Mutations in a nanobody against a PPM-type phosphatase

The target was a PPM-type phosphatase domain-containing protein from unclassified Candidatus Epulonipiscium.

Target sequence: MILVSYGKVDIGLIRKTNQDNIFICDTNIGALSNLYIVADGMGGLANGDRASQTAISEFVKYIKDLEDVVLTTPEQIINFLRRGVNHTNYILYKKSKELFGIDGMGTTFTAATIIGNYIYISHVGDSRAYAINKRHIIQLTIDHSLVQEMYQNGLIALDEMSTHPMGHMITRAIGTSEITKIDNFMYELVDVDYILLCSDGVTRMLTDDELFTIITKFQNNTLEKLVDNIIYNANLNGGHDNIALIMLANLEVN

Starting nanobody, numbered sequentially rather than by an antibody scheme: QVQLVESGGGVVQPGRSLRLSCAASGFTSTSTFIGWYRQAPGKQRELVAYINIELGEIRYADSVKGRFTISRDNSKNTMYLQMNSLKPEDTAVYYCARDTRSPRPYLYWGQGTQVTVSS

All structures and binding outcomes here were computed predictions, with no affinity measurements behind them.

The first candidate was Y50F+Y106G. In the starting nanobody, Y50 in CDR2 lay against the target's M150, L155 and M166, and Y106 in CDR3 against its M42, I170 and T176. Predicted affinity decreased sharply. No reliable bound arrangement emerged, so the loss of a hydroxyl could not be separated from the loss of a whole ring.

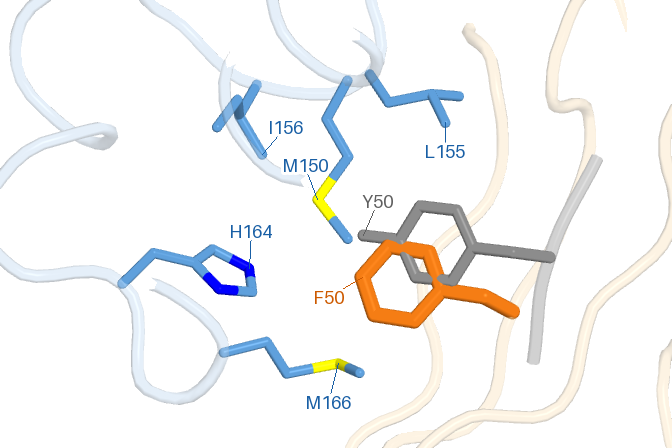
Y50F near target M150, L155 and M166, with the old side chain gray, the new one orange and target residues blue. Only one of the repeated predictions is pictured each time, with dashes for its possible hydrogen bonds; a bond that most other predictions lack is treated as absent in the text.

Y50S+R59V+D99L changed the same CDR2 tyrosine, along with D99, which touched target M169, and R59, which hydrogen-bonded to the backbone of target L155 and formed a salt bridge with target E160. The combination was computed to be strongly unfavorable. The nanobody could not be placed with confidence, perhaps because CDR2 had given up both aromatic packing and a charge pair.

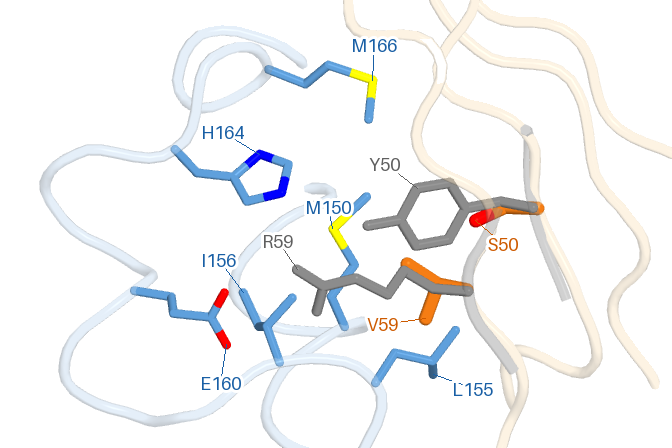
Y50S+R59V laid onto the earlier pose, near target M150, L155 and E160.

F33I+R59F+R104W again replaced R59. It also altered F33 in CDR1, which sat among target L146, M150, M166 and M169, and R104 in CDR3, which formed salt bridges with target D40, D126 and D200. This was predicted to destabilize the complex greatly. There was no dependable pose, though tryptophan could not have supplied the positive charge that suited those aspartates.

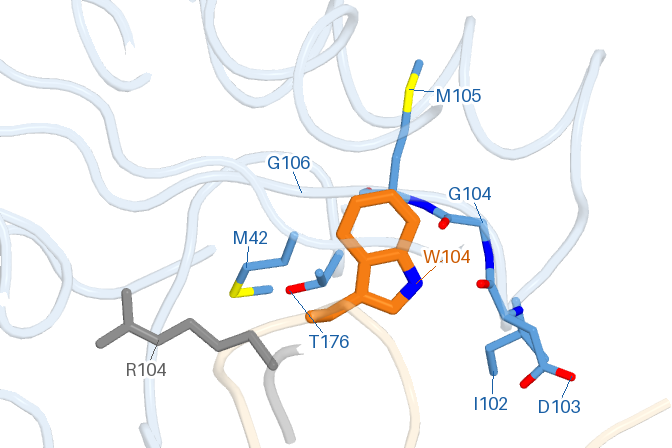
R104W laid onto the earlier pose, near target M42, I102 and T176.

In Y50T+R104K+Y106S, the mutations fell on both tyrosines from the first candidate and on the arginine facing the target's aspartates. Predicted affinity fell steeply, and the binding mode was unresolved. Keeping a positive charge at position 104 was not enough here, but with two rings also gone, lysine itself could not be judged.

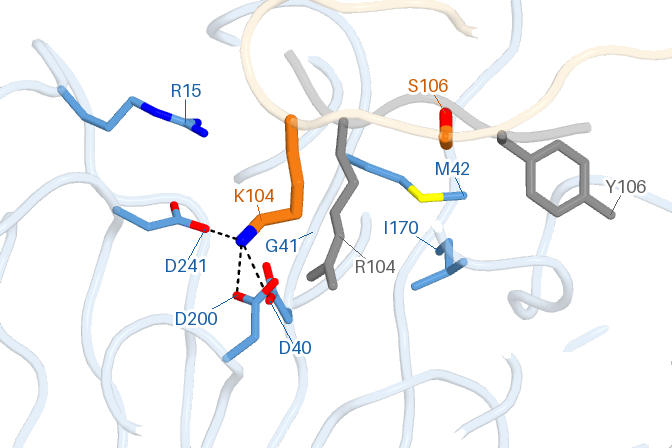
R104K+Y106S with target D40, M42, I170 and D200.

D99W+Y106F replaced the aspartate beside target M169 and the tyrosine on target M42, I170 and T176. The pair was predicted to be highly deleterious. Tryptophan may have crowded the base of CDR3, but no trustworthy complex was available to check this.

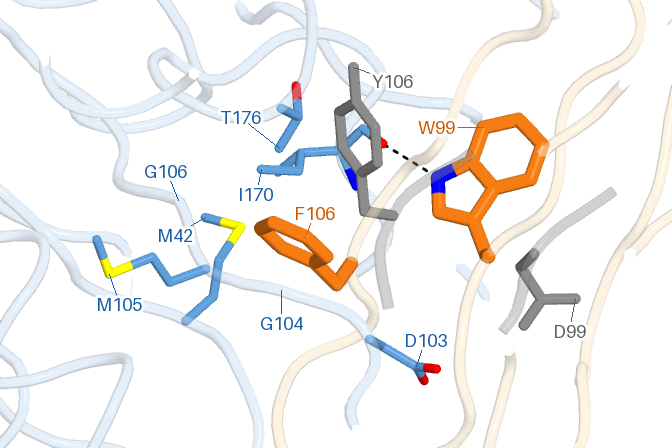
D99W+Y106F with target M42, I170 and T176.

T32W+R59W+L107F put aromatic rings where T32 had touched target M166, R59 had held target L155 and E160, and L107 had met target M169. It was computed to be very unfavorable, leaving the starting sequence as the working design. Added bulk or the missing salt bridge could have been responsible, but the pose was too uncertain to tell.

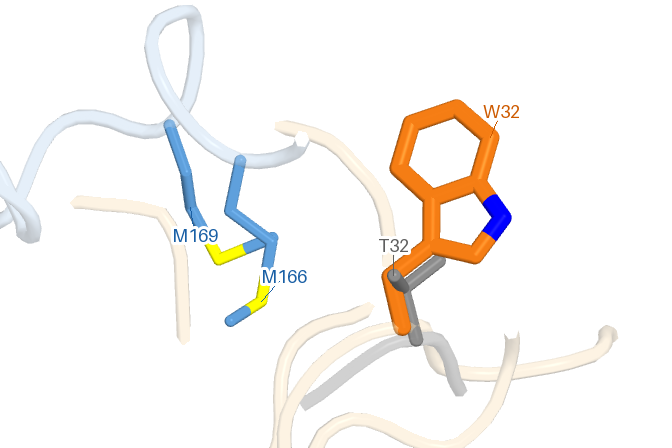
T32W laid onto the earlier pose, beside target M166 and M169.

F33Q+P105T+Y106R brought more polar side chains to the phenylalanine site among the target's methionines, the proline site on target M169 and the tyrosine site by target M42. Predicted affinity increased, and this became the working design. Q33 had no persistent partner, T105 only grazed target M169 and I170, and R106 rested on target T176. Elsewhere, E57 gained a hydrogen bond to target H164, A61 reached target N153, T32 left target M166, and Y50 traded target L155 and M166 for L146. The sparser contacts at the mutated sites did not explain the gain, which may have come from the nanobody settling differently.

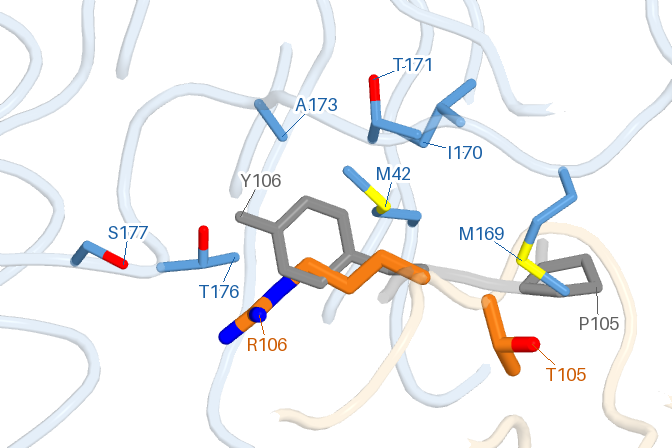
P105T+Y106R with target M169, I170 and T176.

T105I+R106F revisited the threonine near target M169 and I170 and the arginine on target T176. The pair was predicted to be beneficial and was carried forward. I105 packed against target M169 and F106 against target M42 and T176, while D99 lost its contact with target M169. Nonpolar side chains probably suited this methionine-rich surface. The acceptance of F106 also cast suspicion on D99W in the earlier pairing, although the background had changed.

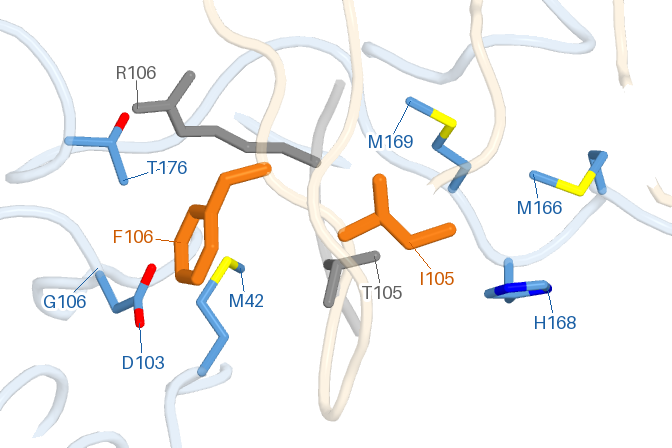
T105I+R106F with target M42, M169 and T176.

Next came I53L+P103G+I105G. I53 had no lasting target contact, P103 brushed target G43, and I105 leaned on target M169. A large decrease in predicted affinity followed, without a convincing pose. The glycines plausibly loosened CDR3 while removing the isoleucine's packing.

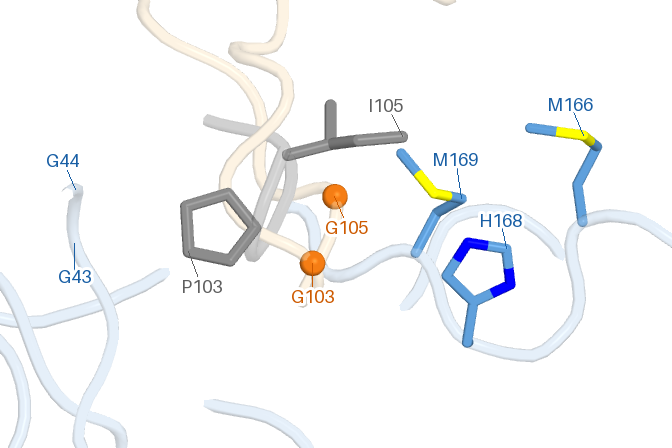
P103G+I105G with target G43, G44 and M169.

L55V+R104Y shortened the CDR2 leucine on target P165 and replaced the arginine in the target's aspartate cluster. It was predicted to be strongly destabilizing. V55 no longer held target P165. Y104 still touched target M42 and made hydrogen bonds to target R15 and, backbone to backbone, to target I170, but the salt bridges were gone. Neutral contacts seemed a poor substitute at so acidic a site, though the shorter CDR2 residue may have contributed.

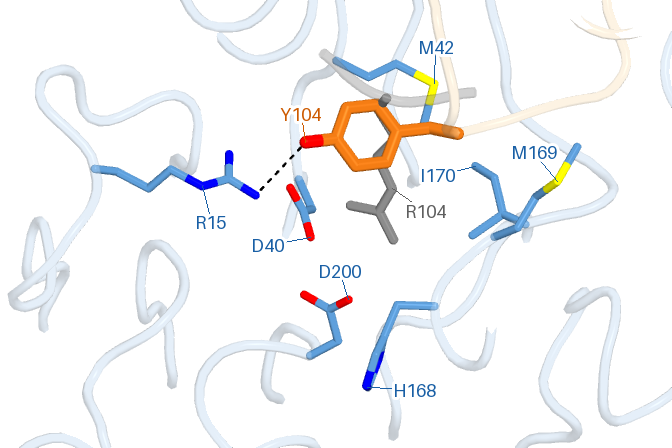
R104Y with target R15, D40, M42, I170 and D200.

Q33I+P103D+L107H changed the unpartnered glutamine, the proline near target G43 and the leucine then resting on target M169 and T171. This candidate was computed to be favorable and became the working design. I33 nestled against target L146, M166 and M169, whereas D103 only skimmed target M169 and H107 target T176. Y108 gained contact with target I102. CDR3 also sat differently, with I105 on target M42 and I170, and F106 on target L146 while making a backbone hydrogen bond to target I170. Refilling the hydrophobic patch with I33 was a plausible cause, but so was the loop shift.

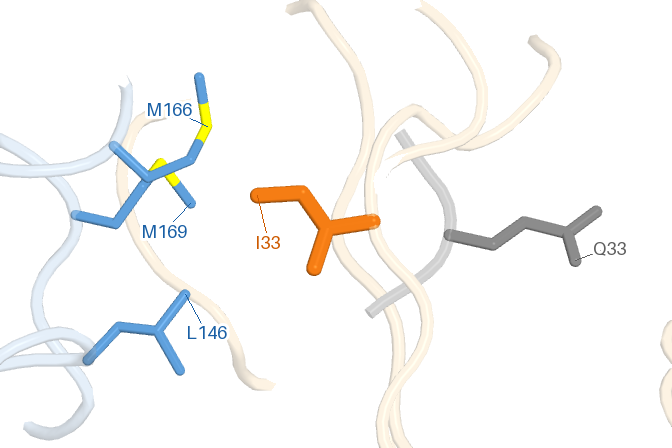
Q33I with target L146, M166 and M169.

D103P+I105P restored the original prolines, replacing the aspartate at the edge of target M169 and the isoleucine on target M42 and I170. Predicted affinity dropped greatly, and no clear binding mode remained. Proline restricts the backbone and may have been incompatible with the loop's new path.

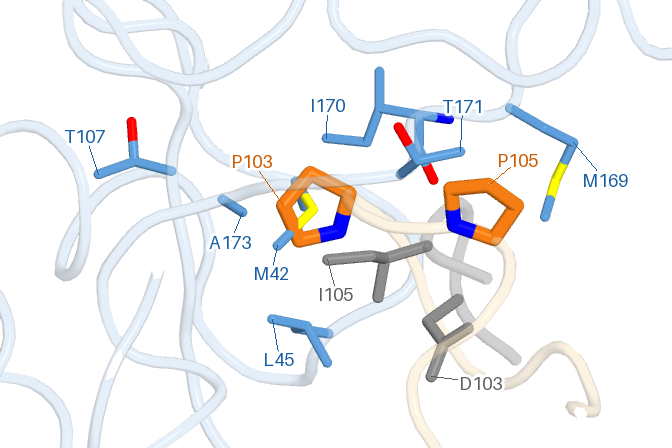
D103P+I105P laid onto the earlier pose, near target M42, M169 and I170.

I33Y+I105F enlarged the isoleucine on target L146, M166 and M169 and the one on target M42 and I170. The result was computed to be markedly unfavorable. Y33 exchanged target L146 for H168, and F105 spread onto target T171, R172 and T176. Y50 moved from target L146 to H164 and M166, and R104 gained a bond to the backbone of target H168. However, E57 lost its hydrogen bond to target H164, and F106 its backbone bond to target I170. The rings apparently gained contacts at the cost of displacing their neighbors.

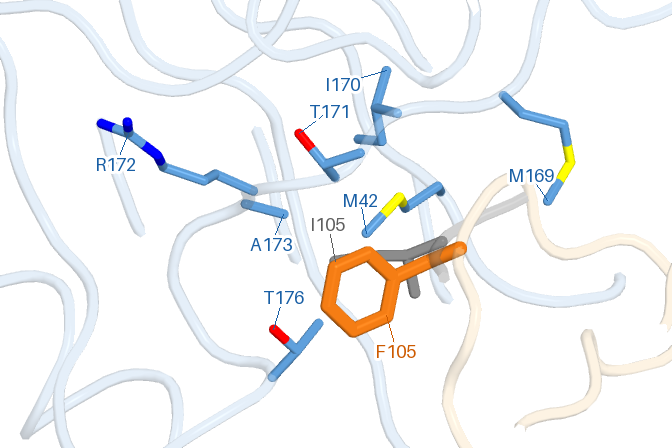
I105F with target M42, I170, T171, R172 and T176.

L55G+I105P+F106K altered the residues packed on target P165, on target M42 and I170, and on target L146, respectively. It was predicted to be severely deleterious. Without a credible pose, lost hydrophobic packing and a constrained CDR3 backbone remained only possible explanations.

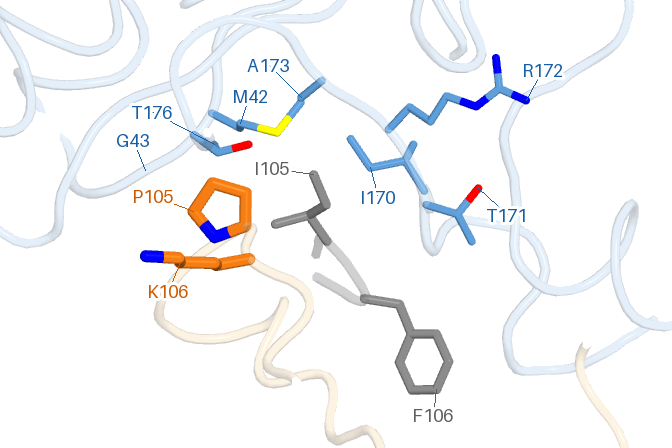
I105P+F106K with target M42, I170 and T176.

E57L+D103S+R104M neutralized the glutamate bonded to target H164, the aspartate near target M169 and the arginine among the target's aspartates. Predicted affinity decreased by a wide margin, and the complex was poorly defined. Methionine offered length without charge, so the missing salt bridges were again a likely factor.

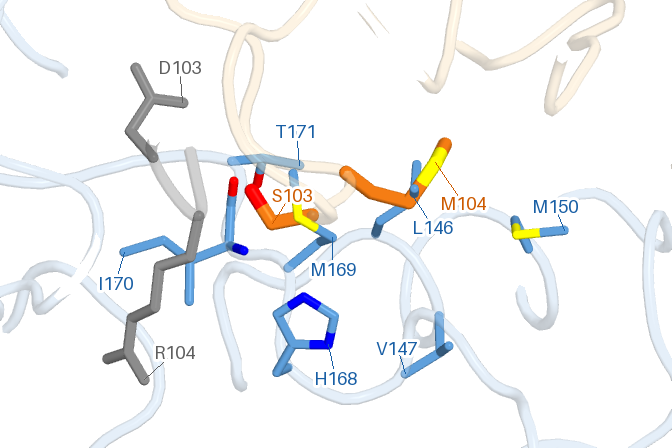
D103S+R104M laid onto the earlier pose, near target H168, M169 and I170.

I33L+D99E+S102A changed the isoleucine on target L146, M166 and M169, an aspartate just reaching target M169, and a serine with no regular partner. It was predicted to be essentially neutral and was not kept. L33 retained the methionines but lost target L146, while E99 and A102 stayed peripheral. R59 added contact with target I156 and R104 a hydrogen bond to the backbone of target H168, perhaps offsetting that loss.

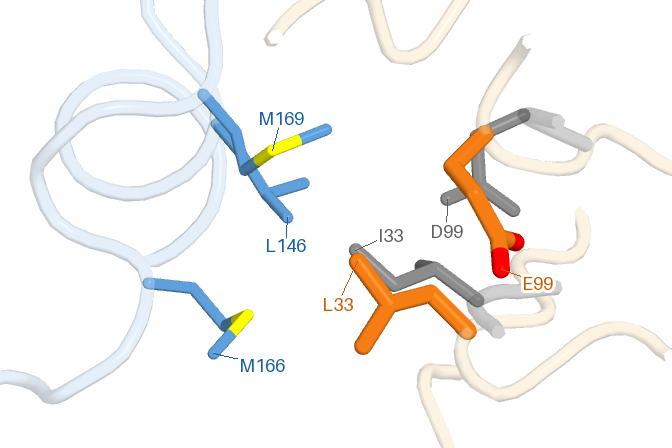
I33L+D99E with target L146, M166 and M169.

The best design overall was therefore the one reached with Q33I+P103D+L107H, differing from the start by F33I+P103D+P105I+Y106F+L107H. Its predicted affinity was far higher than the start's, and its interface was modelled with moderate confidence.

Final sequence: QVQLVESGGGVVQPGRSLRLSCAASGFTSTSTIIGWYRQAPGKQRELVAYINIELGEIRYADSVKGRFTISRDNSKNTMYLQMNSLKPEDTAVYYCARDTRSDRIFHYWGQGTQVTVSS

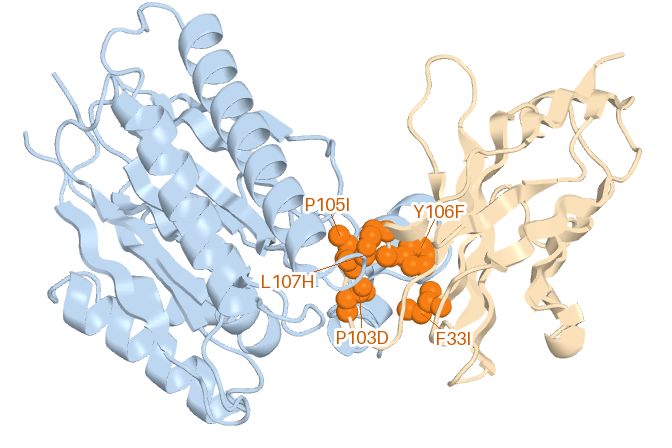
The final complex, with the target pale blue, the nanobody pale orange and side chains that differ from the start as orange spheres.

Against this target, the predictions favored an arginine at binder position 104, reaching target D40, D126 and D200. Every candidate that replaced it fared much worse, although none did so in isolation. Next to it they favored hydrophobic I105 and F106, covering target M42, I170 and L146, with the CDR3 backbone bonded to target I170. At position 33, a medium-sized aliphatic residue, isoleucine or leucine, suited target M166 and M169, though glutamine was tolerated earlier. The favored designs also kept CDR2 intact, ending with Y50 on target L146 and M150, L55 on target P165, E57 bonded to target H164 and R59 paired with target E160, supported by framework Y37 on target E149.

The predictions disfavored combinations that removed those CDR2 side chains, introduced tryptophan at the interface, enlarged both I33 and I105 to aromatics, or replaced I105 with glycine or proline. Because the mutations always came in groups, each single-position preference remained an inference.